# A nanobody interface with a Replication protein A C-terminal domain-containing protein

## The starting design

The starting design is a nanobody that sits against a largely helical surface of its target, a Replication protein A C-terminal domain-containing protein from Campylobacterota. All structures and binding effects described here are computed, not measured.

Target sequence: MKSSLKNKRNNSAAKSTARKPLSKDKQIDLTPKNEVKEMFINWFKKNNNIGQIMTKQDVVQNILTKLNAKQDDALEEAMNELKKDGLFEIKEDGVTLVLTKIC

Starting design: DVQLVESGGGLVQPGGSLRLSCAASGFTFSSYFMGWFRQAPGKEREFIGAIDEDGGTTYYEVSEKGRFTISRDNSKNTLYLQMNSLRPEDTAVYYCAAHRFSSSSGFKQYWGQGTLVTVSS

Co-folded model of the target and the binder:
């Protein structure tokens, strides 16, 4: 039997539920990551041509300036997933993104 | 190991100036795109500006209206934020961040611990 007092978040005396962590507190909240991924996808959708370039200035002005703290924390994972999924590649300059898959 | 350490925060009166520093170690500083962010009490963290790897191009959030200047000294592994004409609404914890986009290893990001700036009479 698990004590609800041990769960630092759930203070309700509602009984019976597992001490098994609610999916939310033990799992990474993917909403900020998915929101950041959608911002990149939406930017590329404007022209949606393979070879389209997102410059450093484009990234700063359209993505970085608009992120909240949770989205900032998820930025690295979001970009790496998009690159792994083949949406874009990163050019040798380390900041320019090139669309590699129609979205 | 990677460290970004902000310093230079403190109490300043409205209209005053401060210069923040961000000392970097544990990585090749000149390979990283650097940024400044801040978080006021009860608010979300917001972007202030950024500077490219060699310091040739700077980017600023439009709302700063030219009051802030970002610079870097790659020989000292240090990023700077010069803040002028400070106002009470500039009160926040100020963070530096390092970003690298790599064609082979993807995107990498590091954060500093922050330095508190208080603008008050």

Numbering is sequential along each chain, and all mutations are in the binder. Of its three variable loops, CDR3 lays Phe101 and Phe107 around target Met79, while Phe33 in CDR1 and Glu53 in CDR2 meet target Lys56. In the framework, Phe47 rests on target Val60 and Thr65, and Arg45 pairs with target Asp72 and Asp73.

## CDR3 positions 100 and 107

Round 1 mutates arginine 100 to asparagine and scores below the starting design. Arg100 has no consistent target partner, and the variant cannot be placed reliably, so contacts do not explain the loss.

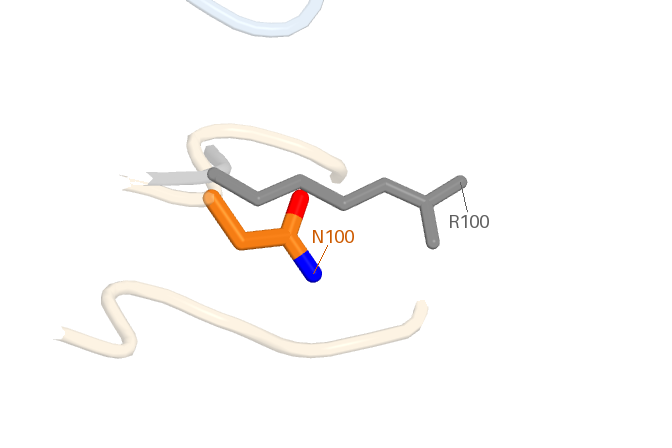
Arginine 100 (gray) to asparagine (orange), overlaid on the earlier pose, with no target residue (otherwise blue) near enough to draw. Only one of the repeated predictions is pictured each time, with dashes for its possible hydrogen bonds; the description keeps to bonds found in a majority of the models.

In round 2, phenylalanine 107 to glutamate reduces predicted binding. Phe107 lies against target Leu75, Glu76 and Met79, with a backbone hydrogen bond to Asn80. The variant's pose is uncertain, but a carboxylate probably suits neither the hydrophobic surface nor its acidic neighbor.

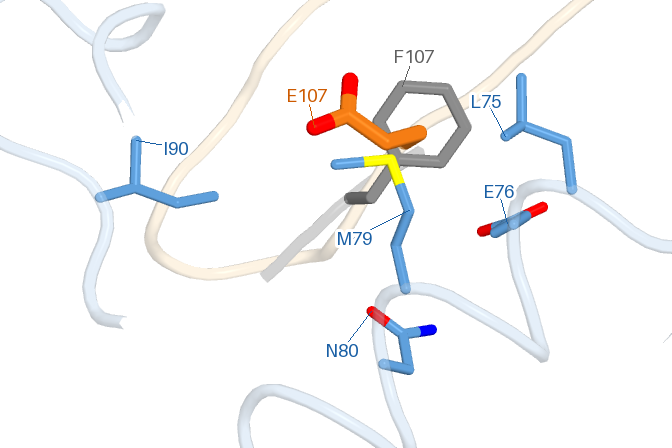
Phenylalanine 107 to glutamate, with target Leu75, Glu76, Met79 and Asn80.

Round 3, phenylalanine 107 to asparagine, is also predicted to be harmful, and the starting design remains the running best. This neutral replacement gives no dependable pose either, suggesting that the lost nonpolar bulk matters apart from charge.

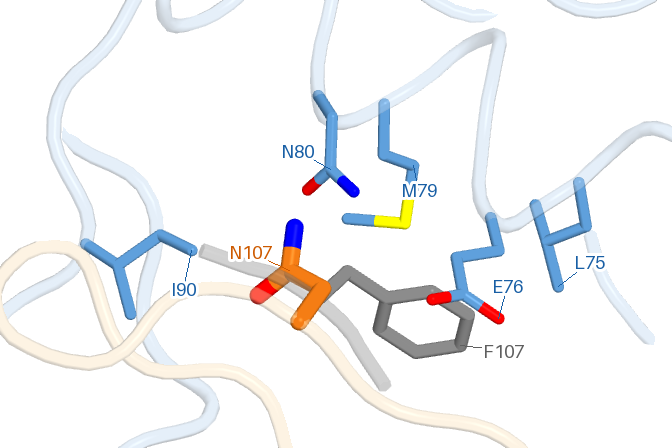
Phenylalanine 107 to asparagine, overlaid on the earlier pose beside target Leu75, Glu76 and Met79.

## Across the three loops

Round 4 combines phenylalanine 33 to leucine, serine 105 to glutamate and lysine 108 to leucine. Predicted binding is improved, and all three are carried forward. Position 33 keeps target Lys56 but loses Val60, position 105 still has no regular partner, and position 108 trades a salt bridge with target Glu76 for a glancing contact. In the shifted pose, binder Phe101 exchanges target Val95 for Val59, and binder Ser103 gains a backbone hydrogen bond to target Glu92. The new seating may outweigh the losses, but no single mutation can be credited.

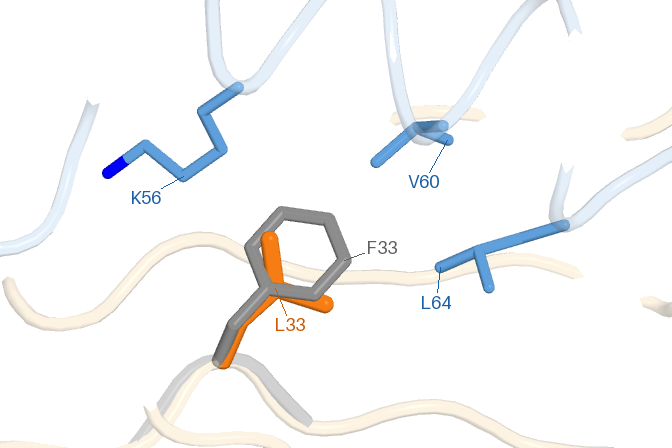
Phenylalanine 33 to leucine, overlaid on the new pose beside target Lys56, Val60 and Leu64.

Round 5 mutates glutamate 53 to tyrosine, phenylalanine 101 to glutamine and glutamate 105 to isoleucine, and scores far below the running best. No reliable pose emerges. Tyrosine cannot reproduce the salt bridge from Glu53 to target Lys56, and glutamine is a polar substitute for a ring lying on target Val59 and Met79. Either could contribute, as could the change at the unengaged position 105.

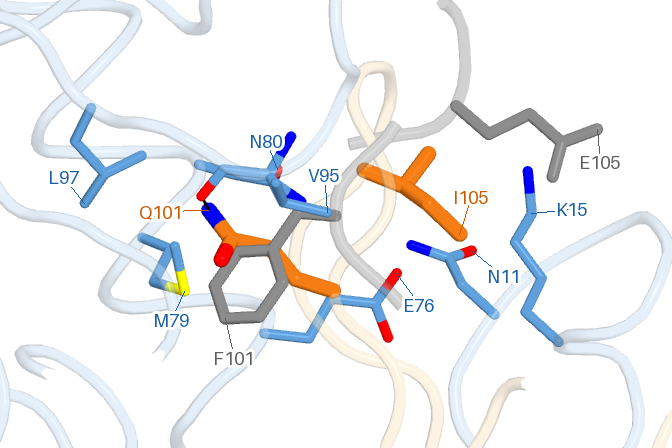
Phenylalanine 101 to glutamine and glutamate 105 to isoleucine, with target Glu76, Met79, Val95 and Leu97.

Round 6 applies phenylalanine 107 to glutamate to the running best, and predicted binding is greatly reduced. The ring still covers target Leu75 and Met79 in this background, and the variant's placement is again uncertain, consistent with the same chemical mismatch.

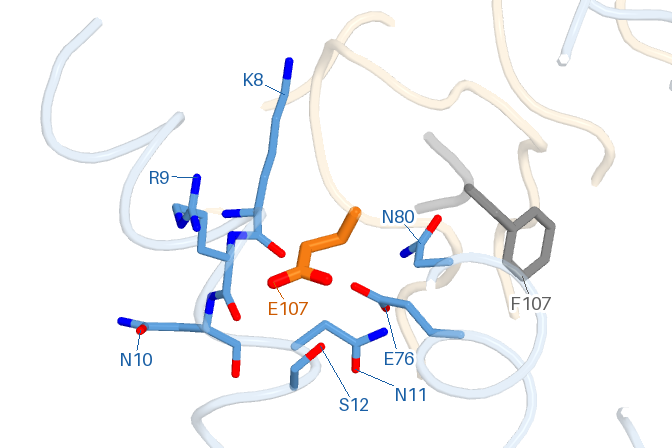
Phenylalanine 107 to glutamate, overlaid on the earlier pose beside target Lys8 through Ser12, Glu76 and Asn80.

In round 7, arginine 100 to asparagine is predicted to be very harmful. Arg100 only grazes target Glu92, and the variant has no trustworthy pose. Arginine may support the loop's shape or offer longer-range attraction, but so faint a contact does not explain the drop.

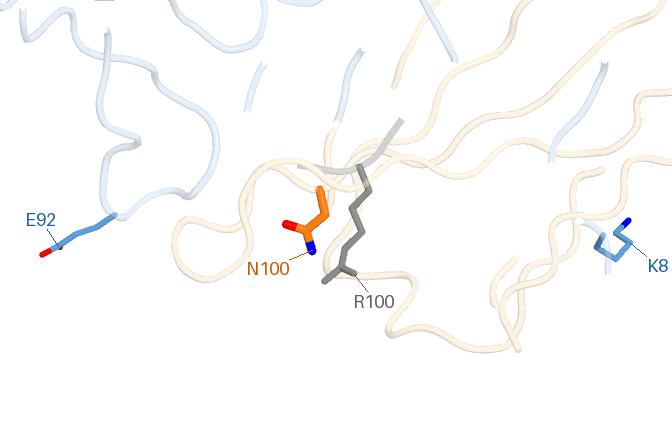
Arginine 100 to asparagine, with target Lys8 and Glu92.

Round 8 brings together phenylalanine 101 to valine, phenylalanine 107 to histidine and glutamine 109 to tyrosine, and scores far below the running best. Both phenyl rings around target Met79 are replaced, as is a residue with a backbone hydrogen bond to target Glu76. Poorer hydrophobic coverage is a plausible cause, although the pose is unresolved and the effects cannot be separated.

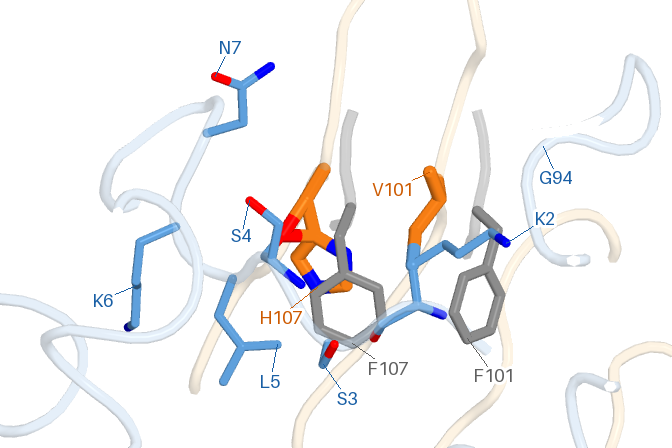
Phenylalanine 107 to histidine and phenylalanine 101 to valine, with target Lys2 through Asn7 and Gly94.

## The base and flank of CDR3

Round 9 mutates histidine 99 to isoleucine, and predicted binding is sharply reduced. Both side chains merely brush target Leu64, but the binder moves. Its Phe101 gains target Ile90, while its Phe47 leaves target Leu64, and its Ser103 and Gln109 lose backbone hydrogen bonds to target Glu92 and Glu76. The β-branched residue may disturb how the loop sits.

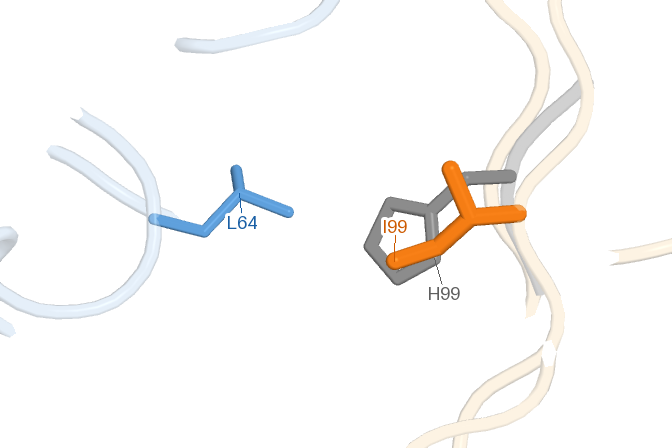
Histidine 99 to isoleucine, with target Leu64.

Round 10 mutates histidine 99 to phenylalanine, which scores above the running best and is kept. A light contact with target Leu64 gives way to one with Leu75. Binder Gln109 now rests against target Glu76 and hydrogen-bonds to the backbone of Asp72, although binder Ser103 loses its backbone bond to target Glu92. The benefit appears indirect: a flat, nonpolar ring may support the loop better than histidine or isoleucine does.

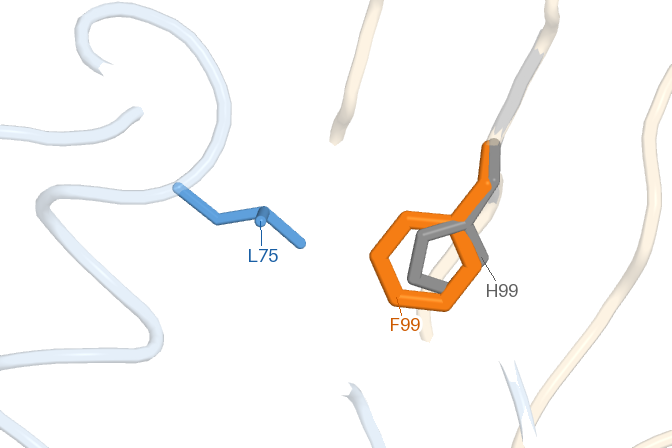
Histidine 99 to phenylalanine, overlaid on the new pose beside target Leu75.

In round 11, phenylalanine 107 to glutamate is predicted to be strongly harmful. Without the ring on target Leu75, Glu76 and Met79, the binder again lacks a credible placement. Its new Phe99 apparently cannot compensate.

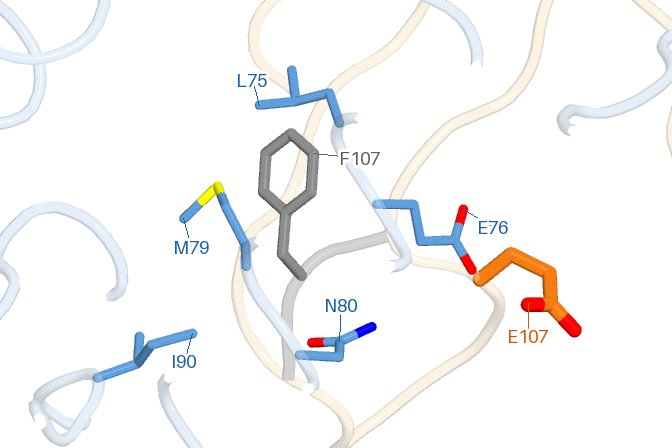
Phenylalanine 107 to glutamate, overlaid on the earlier pose beside target Leu75, Glu76 and Met79.

## Around target Lys56

Round 12, leucine 33 to isoleucine, scores below the running best. Both isomers lean on target Lys56, while the pose changes and binder Phe101 picks up target Leu97. These contacts offer no clear reason for the decline.

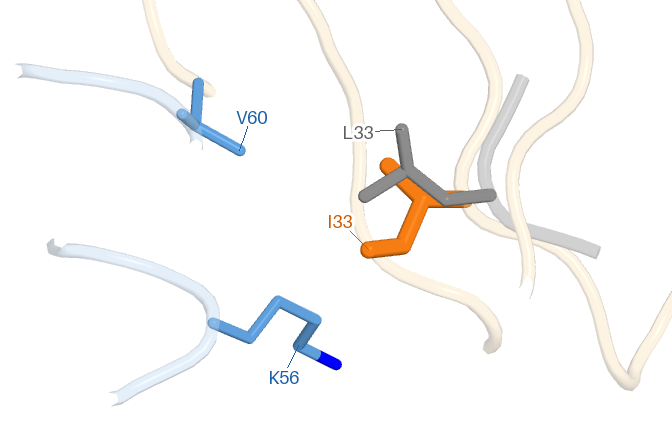
Leucine 33 to isoleucine, with target Lys56 and Val60.

Round 13 mutates aspartate 52 to serine and leaves predicted binding essentially unchanged, so the running best retains Asp52. The aspartate forms a salt bridge with target Lys56, whereas serine finds no lasting partner as the binder shifts. That bridge may be dispensable because binder Glu53 pairs with the same lysine.

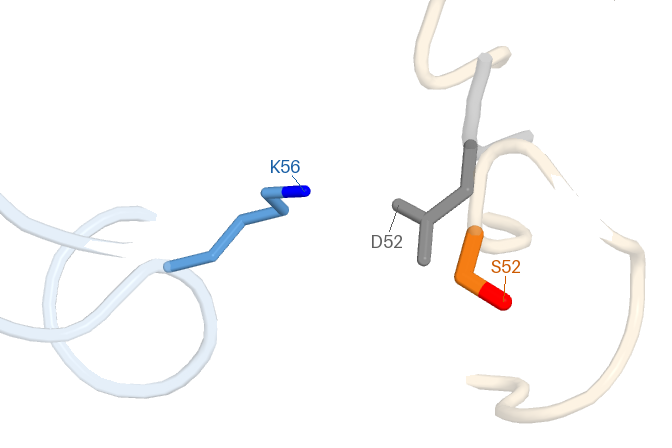
Aspartate 52 to serine, with target Lys56.

## The middle of CDR3 and its surroundings

In round 14, serine 103 to asparagine greatly reduces predicted binding. Ser103 touches and hydrogen-bonds to target Glu92. Asparagine instead meets target Ile90 and makes a backbone hydrogen bond to Lys83. Binder Phe101 also gains target Ile90 and Leu97, and binder Gln3 reaches target Thr17. Losing Glu92 may matter, and the added contacts do not translate into a better prediction.

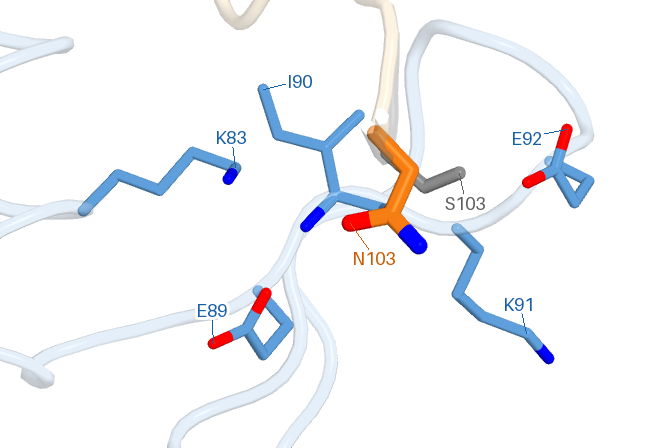
Serine 103 to asparagine, with target Lys83 and Glu89 through Glu92.

Round 15 combines tyrosine 59 to asparagine, serine 103 to aspartate and phenylalanine 107 to leucine, and scores far below the running best. The mutations remove one ring from target Gln57 and Val60 and another from target Leu75 and Met79, and put an acid where serine meets target Glu92. Each could be costly, but the pose is uncertain and none is tested alone.

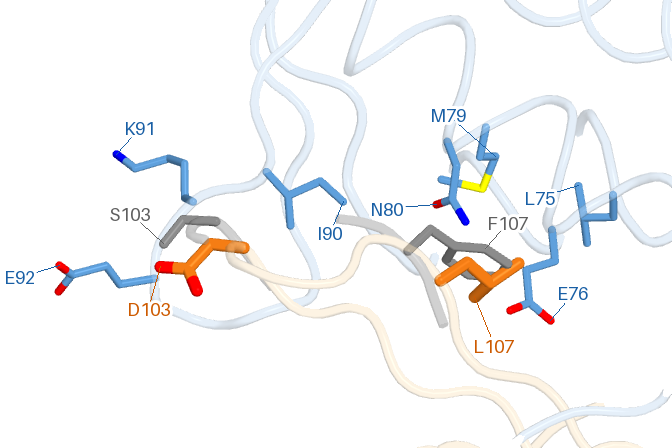
Phenylalanine 107 to leucine and serine 103 to aspartate, with target Leu75, Met79, Ile90 and Glu92.

In round 16, serine 103 to proline is predicted to be helpful and joins the running best. The hydrogen bond to target Glu92 disappears, but in an adjusted pose proline lies along target Ile90, Lys91 and Glu92, with a backbone hydrogen bond to Lys83. Asparagine also reaches Ile90 and Lys83, so proline's advantage more likely comes from its broader fit or from stiffening the loop.

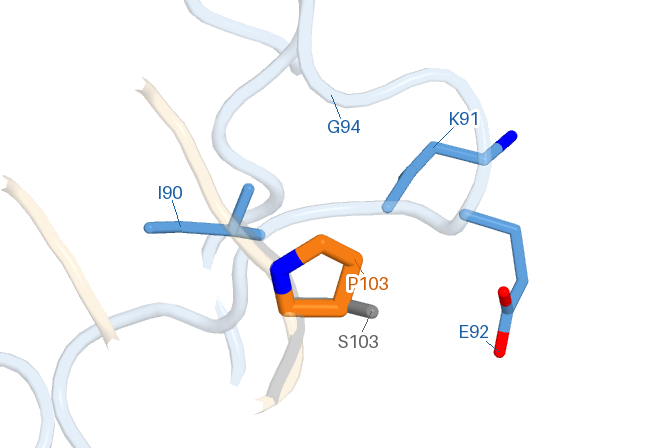
Serine 103 to proline, with target Ile90, Lys91, Glu92 and Gly94.

Round 17 mutates arginine 100 to asparagine, glutamate 105 to serine and phenylalanine 107 to glutamate, and predicted binding is reduced. Previously unengaged, position 100 now skims target Gly94, while position 105 stays free. Glu107 gives up the ring's contacts and sits near target Glu76, where repulsion is likely. As the binder moves, its Leu33 swaps target Lys56 for Val95, its Pro103 loses target Lys83 and Ile90, and its Phe99 and Phe101 engage target Leu75 and Lys83, respectively. The result agrees with earlier rounds without isolating a cause.

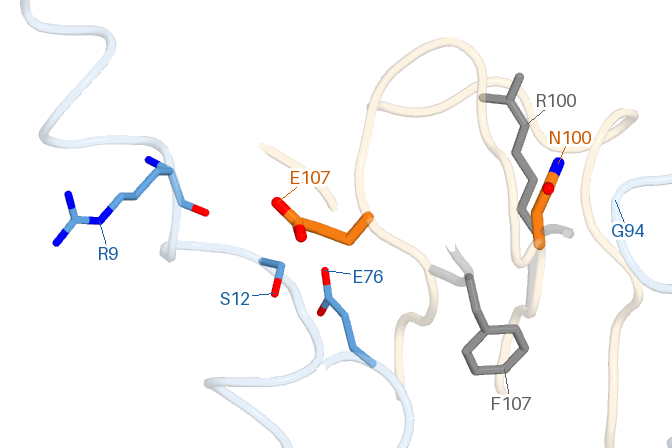
Phenylalanine 107 to glutamate and arginine 100 to asparagine, overlaid on the new pose beside target Arg9, Ser12, Glu76 and Gly94.

## The whole interface

The best design overall comes from round 16 and carries Leu33, Phe99, Pro103, Glu105 and Leu108. It scores far above the starting design, and its interface is predicted with moderate confidence.

Final design: DVQLVESGGGLVQPGGSLRLSCAASGFTFSSYLMGWFRQAPGKEREFIGAIDEDGGTTYYEVSEKGRFTISRDNSKNTLYLQMNSLRPEDTAVYYCAAFRFSPSEGFLQYWGQGTLVTVSS

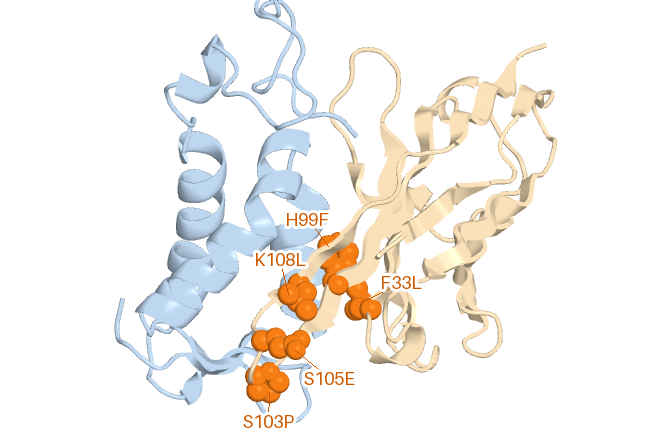
The final complex, with the target pale blue, the binder pale orange and side chains that differ from the start as orange spheres.

The predictions favor a binder that covers the hydrophobic surface around target Met79 with large nonpolar rings, most clearly Phe107 and probably Phe101, which is only mutated in combination. They also favor phenylalanine at 99, proline at 103 against target Ile90 through Glu92, leucine over isoleucine at 33, and arginine over asparagine at 100.

Around this center, the modelled interface matches charges: binder Glu53 with target Lys56, and binder Arg45 with target Asp72 and Asp73. Binder Phe47 and Tyr59 cover target Val60, and binder Gln109 hydrogen-bonds to target Asp72 and Glu76, although none of these positions is tested alone. Binder position 52 tolerates serine. The predictions disfavor glutamate or asparagine at 107, isoleucine at 99 and asparagine at 103.